# Mutating a nanobody against a TIGR02301 family protein

The target was a TIGR02301 family protein from Paradevosia shaoguanensis.

Target sequence: MSYPARAVDPLYQPQMERLAEIMGSLYFLEPLCKAGGVDWRAQMEGLISADEPDEDRRQRLAGAFNSGYTSFSRLYQTCTPSASEALTRLLVEAEKTARDVHSRYAE

Starting nanobody, numbered sequentially along the chain: QVQLVESGGGLVQAEGSLRLSCLVSGDVSLNITMGWYRQAPGKQREFVARIMLFDVTKYADSVRGRFTISKDNSKKTLYLQMGSLQPEDTAVYYCRLFGRESYWGQGTQVTVSS

The two are predicted to dock like this:
Amino acid sequence: MSYPARAVDPLYQPQMERLAEIMGSLYFLEPLCKAGGVDWRAQMEGLISADEPDEDRRQRLAGAFNSGYTSFSRLYQTCTPSASEALTRLLVEAEKTARDVHSRYAE
Amino acid sequence: QVQLVESGGGLVQAEGSLRLSCLVSGDVSLNITMGWYRQAPGKQREFVARIMLFDVTKYADSVRGRFTISKDNSKKTLYLQMGSLQPEDTAVYYCRLFGRESYWGQGTQVTVSS
């Protein structure tokens, strides 16, 4: 059952939180697997700058990023094949989610 | 250490075009969010355009359809192609690179005469 949106959340808030979470997971996984060259913390800052959320929404986005980082740091100590596969899937999901959020937000 | 240097500004007649460049130096990839901002005399700095990872772009309403943001990773350069310029586009244009801290260039002056 979905919970009612808090205090005038935009309809895309859940997708933004998922994108922030993915960015946090990638922030952990890419250095672990010696992959990528993307600064995922900087990418999240760009997301926030574009959306200009109120403080409550900003804190939830930051929490999602931290949760994504922490959950993967607890699962993986080295770059196993499973970690590498997760990295690939998360990059695909990040692109789909980013495009979805942008289309809804930017009109 | 990261440095941003804008160029390509100048004086142009209304309805003219300019292309701004932002050269990024330092140990950084251009696979991160970058953007253009501008500040007109007596006004606050305002957003113009942004390019995110996956080439997702956003534009201020005032420039949509007239300006195009792009980048060339091999040259470590961010571009802003400005067309159909009007006097209200007169401003100092700044590029921004998002990292642990925001990095800003020194700005380049664009002046559009009538």
């Amino acid at each position: 059952m979905s919970y009612p949106a808090r205090a005038v959340d935009p309809l895309y808030q859940p997708q933004m939180e998922r994108l922030a979470e993915i960015m946090g997971s990638l922030y952990f996984l890419e250095p672990l697997c010696k992959a990528g060259g993307v600064d995922w913390r900087a990418q999240m800052e760009g997301l926030i700058s574009a959306d200009e959320p109120d403080e409550d929404r900003r804190q939830r986005l930051a929490g999602a990023f931290n949760s994504g980082y922490t959950s993967f740091s607890r699962l993986y100590q080295t770059c196993t094949p499973s970690a590498s596969e997760a990295l690939t899937r998360l990059l695909v999901e990040a692109e789909k989610t980013a495009r979805d959020v942008h289309s809804r937000y930017a009109e | 250490q990261v440095q941003l240097v804008e160029s390509g500004g100048g004086l142009v007649q209304a309805e003219g075009s300019l292309r701004l460049s932002c050269l990024v130096s330092g140990d950084v990839s251009l696979n991160i969010t970058m953007g253009w901002y501008r500040q007109a005399p007596g006004k606050q700095r305002e957003f113009v355009a942004r390019i995110m990872l996956f080439d997702v772009t956003k534009y201020a309403d005032s420039v949509r359809g007239r300006f195009t943001i792009s980048k060339d990773n091999s040259k470590k350069t961010l571009y802003l192609q400005m067309g159909s310029l009007q006097p209200e586009d007169t401003a100092v244009y700044y590029c921004r690179l998002f990292g642990r801290e925001s990095y800003w260039g020194q700005g380049t002056q664009v002046t559009v005469s009538s």

All structures were computed, and whether a mutation strengthened or weakened binding was predicted rather than measured.

## 1. Position 99

The predicted affinity for G to K at position 99 was compromised relative to the starting design. This CDR3 glycine had only grazed target A42, and the mutant could not be placed reliably on the target. Lysine adds bulk and charge and permits fewer backbone shapes, any of which may have hurt. The starting design remained the running best.

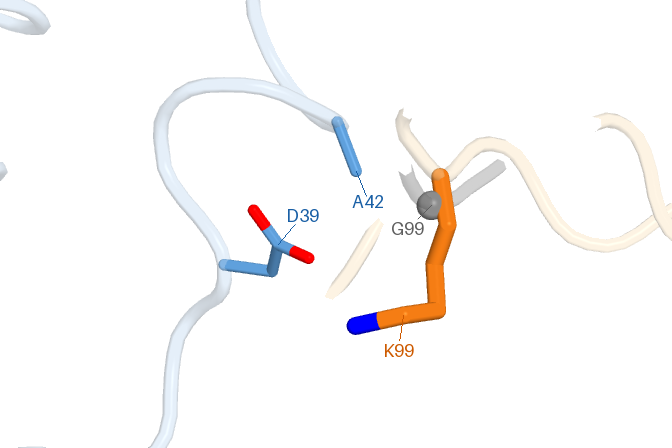
G to K at position 99, overlaid on the earlier pose near target D39 and A42, with the old side chain gray, the new one orange and target residues blue. Here and below, any dashes link polar atoms that lie close in one sampled model; the description keeps to bonds found in a majority of the models.

## 2. Positions 53 and 58

Here L to P at position 53 and K to Y at position 58 lowered predicted binding. In CDR2, L53 had rested against target V38, W40 and Q43, and K58 against target H102. The mutant's placement was uncertain. Proline shortens the side chain's reach and restricts the backbone, but its effect could not be separated from the tyrosine's. Neither mutation was kept.

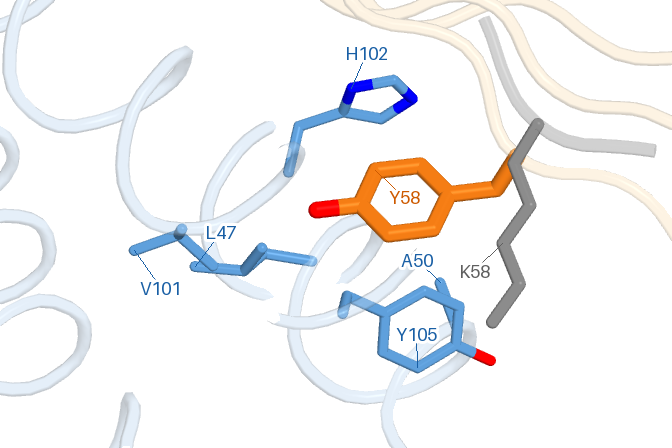
K to Y at position 58, with target H102 and Y105.

## 3. Positions 57 and 98

The design with T to P at position 57 and F to E at position 98 showed a loss in computed affinity. The backbone of T57 had hydrogen-bonded to target H102, while F98 in CDR3 had lain on a target helix at G46 and S49. No dependable binding arrangement emerged. Proline cannot donate a backbone hydrogen bond, and glutamate replaces a flat, nonpolar face with a charge, so either could have been responsible. Both were dropped.

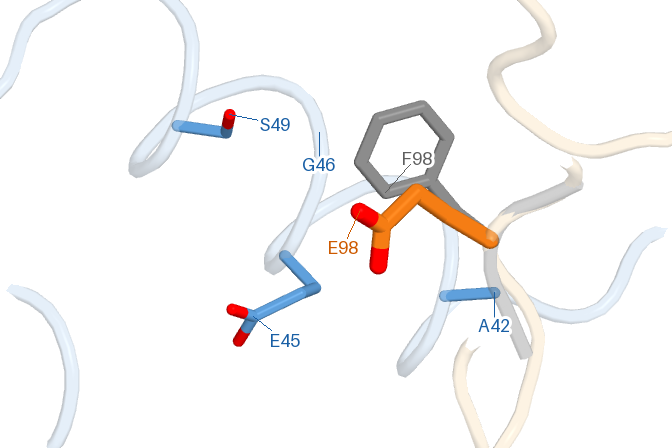
F to E at position 98, overlaid on the earlier pose near target E45, G46 and S49.

## 4. Positions 53 and 56

With L to F at position 53 and V to I at position 56, the modelled association seemed to improve. F53 kept the leucine's contacts with target W40 and Q43, lost V38, and reached L19, M23 and A98. I56 added target A98 to the valine's contacts with R99 and H102. The binder's neighbouring F54 also gained a contact with target W40.

Both side chains had grown while staying hydrophobic, which probably filled the nonpolar space between the target's helices more completely. The credit belonged to the pair, and this design became the running best.

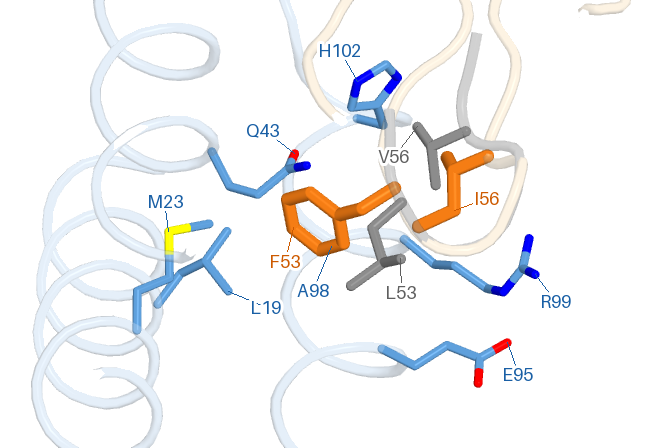
L to F at position 53 and V to I at position 56, with target L19, M23, A98, R99 and H102.

## 5. Positions 54 and 56

For F to L at position 54 and I to Y at position 56, predicted binding was much lower. F54 had touched target W40, A94 and E95, and I56 had sat against target A98, R99 and H102. The new complex was poorly defined. Losing an aromatic ring beside the target's tryptophan may have cost contact, or tyrosine may have crowded the helix. The running best stayed as it was.

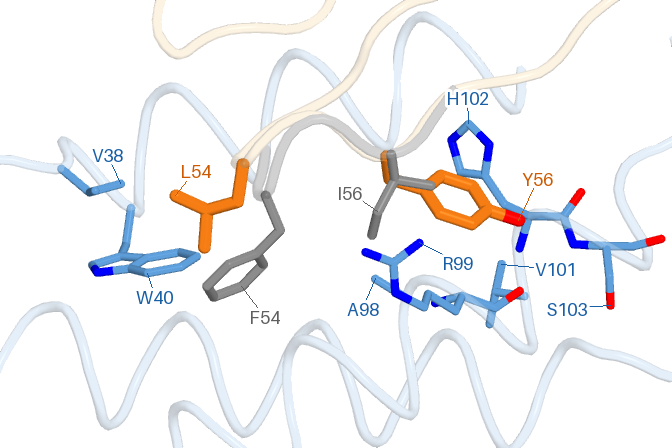
F to L at position 54 and I to Y at position 56, overlaid on the earlier pose near target W40, R99 and H102.

## 6. Position 98

In predicted binding, the design with F to I at position 98 was severely impaired. In the running best, F98 covered target G46, S49 and A50, whereas the mutant had no convincing position on the target. Such small residues leave a flat stretch of helix that a ring can lie along. Isoleucine is hydrophobic too, but its branched shape probably matched less well. It was rejected.

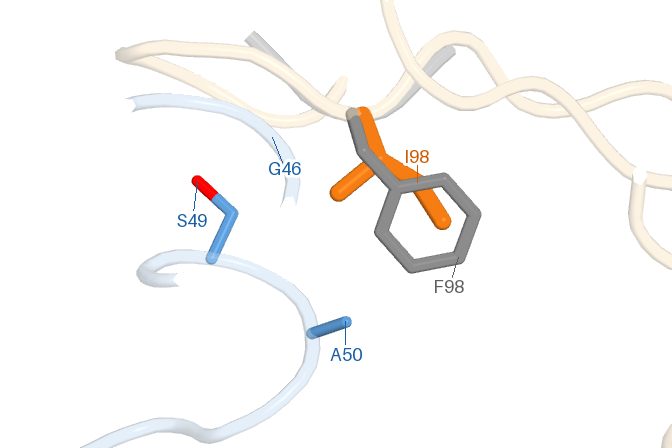
F to I at position 98, with target G46, S49 and A50.

## 7. Positions 53 and 54

Computed affinity for F to W at position 53 and F to Y at position 54 was heavily compromised. F53 had nestled among target L19, M23, W40, Q43 and A98, with F54 alongside at W40, A94 and E95. How the mutant would sit was unclear. Each mutation adds size and a polar group, and this largely nonpolar site may not have accommodated one or both. The phenylalanines were retained.

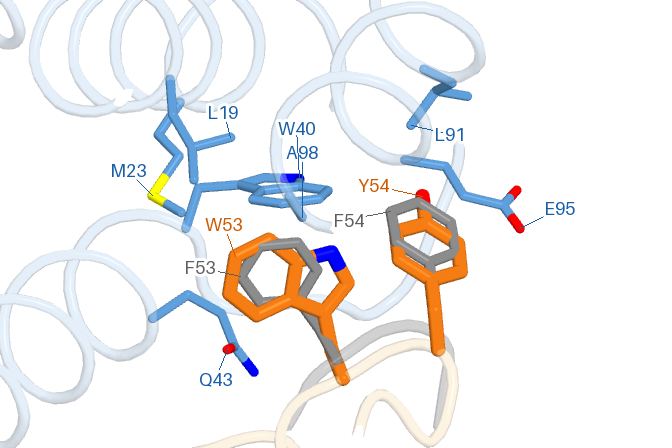
F to W at position 53 and F to Y at position 54, with target L19, M23, W40 and E95.

## 8. Positions 34 and 56

Here M to A at position 34 and I to D at position 56 sharply lowered predicted binding. M34 in CDR1 had made no consistent contact with the target, while I56 had leaned on target A98, R99 and H102. The mutant lacked a trustworthy placement. Aspartate might in principle pair with that arginine, but it gives up nonpolar contact and is costly to bury. The separate effects were unresolved, and the pair was discarded.

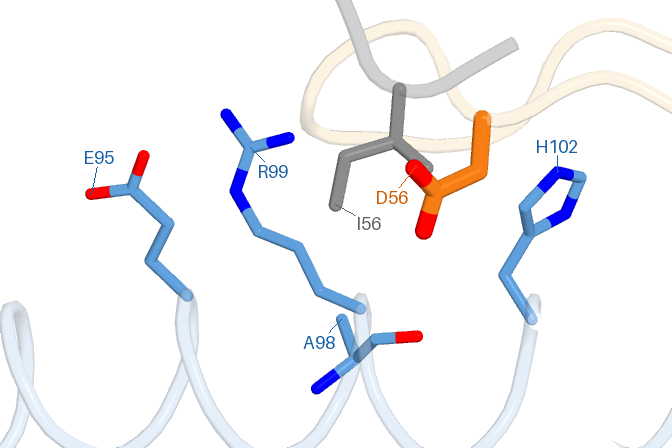
I to D at position 56, with target E95, A98, R99 and H102.

## 9. Position 98

The design with F to Y at position 98 showed a gain in computed affinity. Y98 stayed against target S49 and A50 but no longer touched G46. Tyrosine preserves the flat ring and adds a hydroxyl, which may have suited a partly exposed position. No new hydrogen bond appeared, however, so the contacts did not explain the gain. Y98 joined F53 and I56 in the running best.

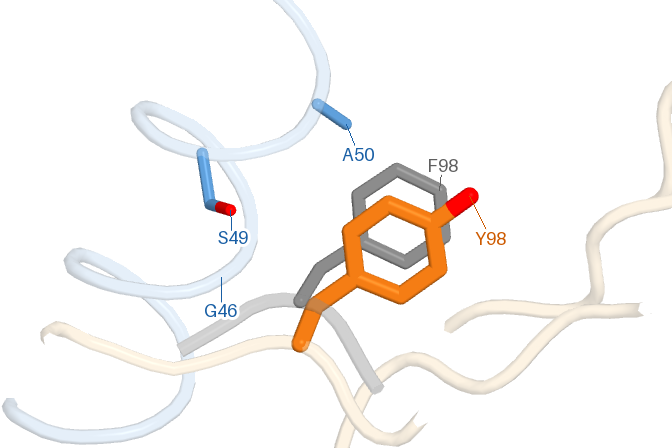
F to Y at position 98, with target G46, S49 and A50.

## 10. Position 98

With Y to S at position 98, the modelled association seemed to deteriorate badly. The tyrosine had covered target S49 and A50, and the serine mutant found no clear seat. Serine keeps a hydroxyl but has neither the ring nor the reach, suggesting that a hydroxyl alone was not enough. Y98 stayed.

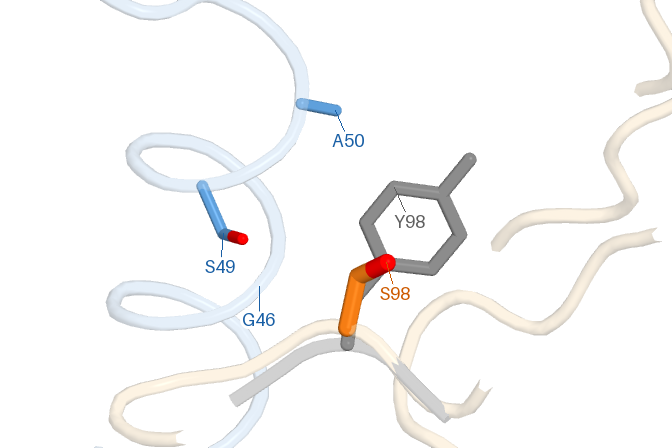
Y to S at position 98, overlaid on the earlier pose near target G46, S49 and A50.

## 11. Positions 56 and 98

For I to V at position 56 and Y to S at position 98, predicted binding was far lower. The mutations trimmed side chains that had touched target A98, R99 and H102 on one helix and S49 and A50 on another, leaving the complex uncertain. Serine alone had already caused a large predicted loss, so little could be learned about valine. Neither was carried forward.

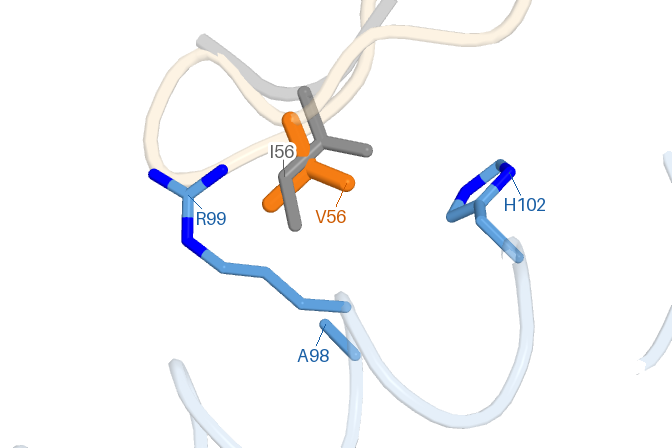
I to V at position 56, with target A98, R99 and H102.

## 12. Position 98

In modelled binding, the design with Y to M at position 98 was greatly impaired. No reliable arrangement replaced the one in which tyrosine met target S49 and A50. Methionine is long and nonpolar, but flexible. Together with the isoleucine result, this suggested that the patch needed a rigid, flat face as well as hydrophobicity. The running best was unchanged.

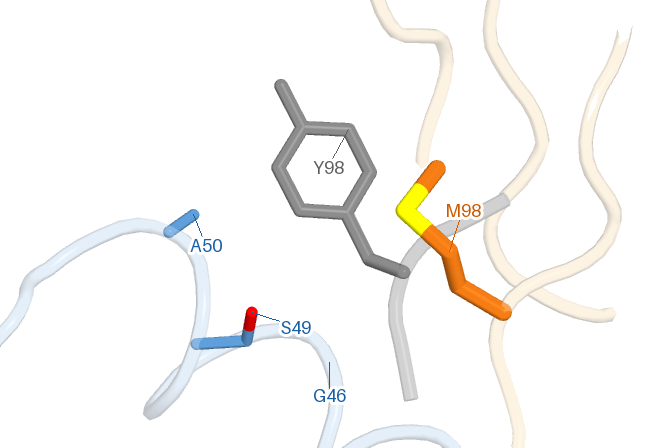
Y to M at position 98, with target G46, S49 and A50.

## 13. Positions 56 and 98

Predicted affinity for I to D at position 56 and Y to F at position 98 was severely compromised. The mutant's placement was doubtful, so the former contacts around target R99 and S49 could not be followed. Phenylalanine at 98 had supported a well-defined complex before, whereas both designs with D56 had fared very poorly. Aspartate was therefore the likelier cause, although it was never tested alone. Both mutations were set aside.

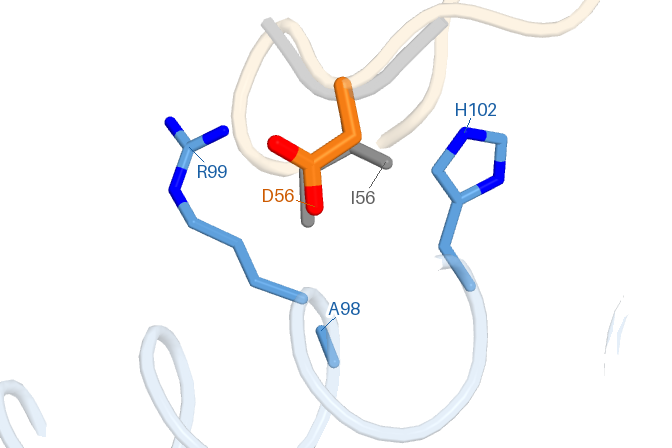
I to D at position 56, overlaid on the earlier pose near target A98, R99 and H102.

## 14. Positions 32 and 98

Here I to T at position 32 and Y to W at position 98 greatly lowered predicted binding. I32 in CDR1 had touched target A42, and Y98 had touched target S49 and A50. The mutant could not be positioned with confidence. Threonine may have weakened a nonpolar contact, or tryptophan's double ring may have been too broad. Neither was adopted.

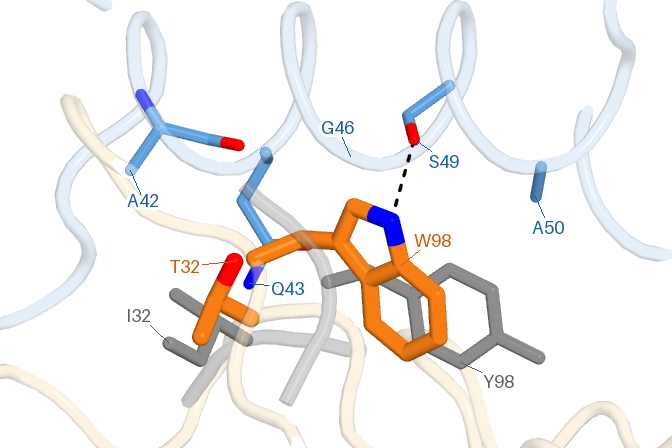
I to T at position 32 and Y to W at position 98, with target A42, S49 and A50.

## 15. Positions 33 and 58

The design with T to V at position 33 and K to L at position 58 showed a gain in computed affinity. T33 in CDR1 had only brushed target Q43, but V33 pressed against Q43, G46 and L47. L58 kept the lysine's contact with target H102 and added Y105. Valine replaces a hydroxyl with a methyl, and leucine removes a charge, so both plausibly suited the nonpolar parts of these residues.

Nearby contacts shifted too. Binder M52 reached target L47, and F53 traded target L19 for A94 while forming a backbone hydrogen bond to Q43. Binder F54 lost target A94, and I56 lost target A98. Neither mutation could be credited alone, and both entered the running best.

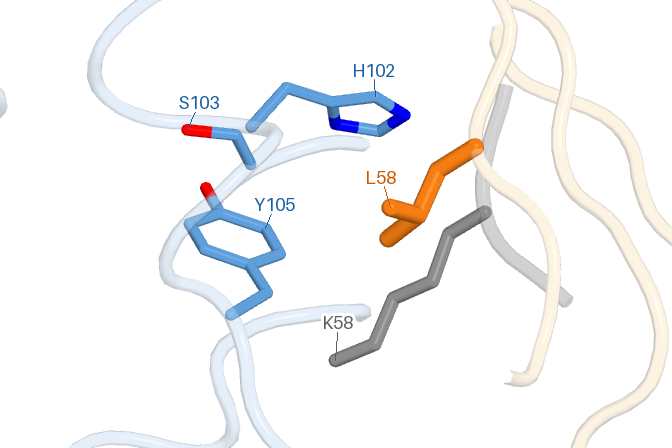
K to L at position 58, with target H102, S103 and Y105.

## 16. Position 50

With R to D at position 50, the modelled association seemed to deteriorate sharply. R50 in CDR2 had rested on target A50, and the mutant had no well-defined position. Aspartate is much shorter and reverses the charge, so it may have left a gap or been repelled by the target's acidic E107. Arginine was retained.

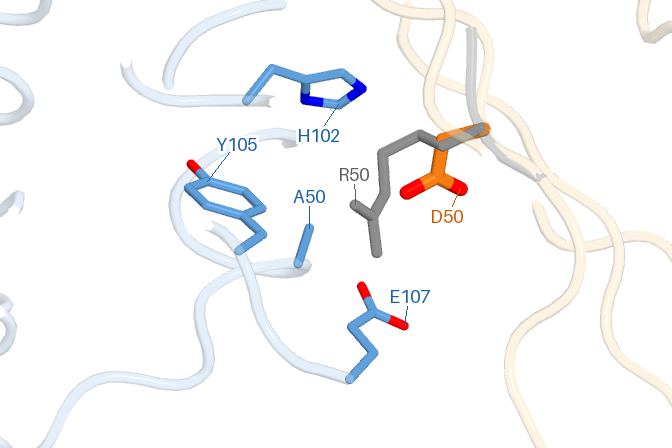
R to D at position 50, overlaid on the earlier pose near target A50, H102 and E107.

## 17. Position 56

For I to L at position 56, predicted binding was lower. In the running best, I56 touched target E95 and R99. L56 touched target A98, R99 and H102 instead, and binder T57 gained a backbone hydrogen bond to H102. These added contacts did not explain the loss, though isoleucine's branching next to the backbone may have supported the loop better. I56 stayed.

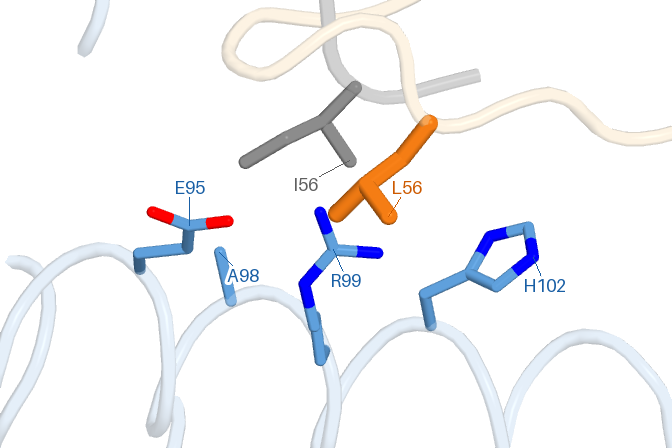
I to L at position 56, with target E95, A98, R99 and H102.

## 18. Position 34

In predicted binding, the design with M to A at position 34 was improved. Neither residue made a lasting contact with the target, so contacts offered no explanation. This position usually points into a nanobody's core, and a smaller side chain may have let the neighbouring loops settle differently. The result also added to the suspicion that aspartate had caused the loss in design 8, although the background differed. A34 was kept.

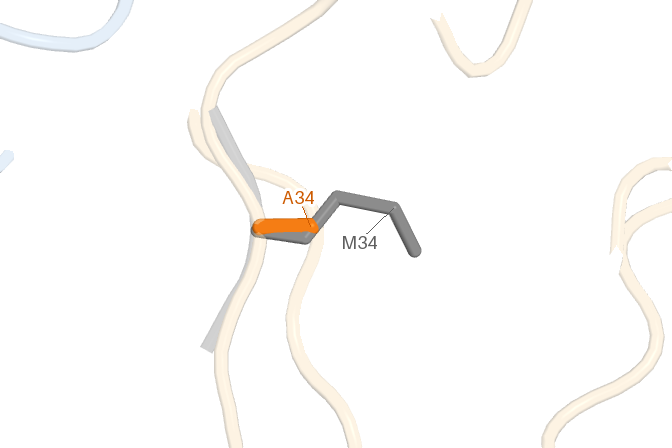
M to A at position 34, with no target residue close enough to be drawn.

## The overall best design

Design 18 was the overall best, with a confidently modelled interface and far better predicted binding than the start. It carried the new residues V33, A34, F53, I56, L58 and Y98.

Final sequence: QVQLVESGGGLVQAEGSLRLSCLVSGDVSLNIVAGWYRQAPGKQREFVARIMFFDITLYADSVRGRFTISKDNSKKTLYLQMGSLQPEDTAVYYCRLYGRESYWGQGTQVTVSS

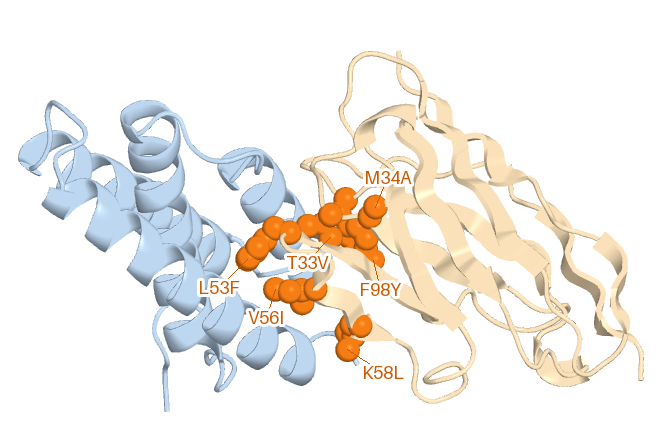
The final complex, with the target pale blue, the binder pale orange and the side chains that differ from the start as orange spheres.

## What the predictions favored

The predictions favored a hydrophobic CDR2. Binder F53 sat among target M23, V38, W40, Q43, A94 and A98, with F54 beside it on V38, W40 and E95. Aliphatic side chains surrounded them: V33 and M52 at target L47, I56 at target E95 and R99, and L58 at target H102. In CDR3, the flat patch of target G46, S49 and A50 favored a single aromatic ring at binder position 98, preferably tyrosine.

Polar contacts completed the modelled interface. Binder R50 hydrogen-bonded to target H102, and N31 to the backbone of target G37 and D39. Binder R96, S102 and the backbone of G99 all hydrogen-bonded to target S49. Away from the contacts, alanine was preferred to methionine at binder position 34.

The single mutations argued against aspartate at binder position 50, leucine at 56, lysine at 99, and isoleucine, serine or methionine at 98. Paired mutations gave less certain warnings against aspartate or tyrosine at 56, proline in CDR2, and enlarging the rings at 53, 54 or 98.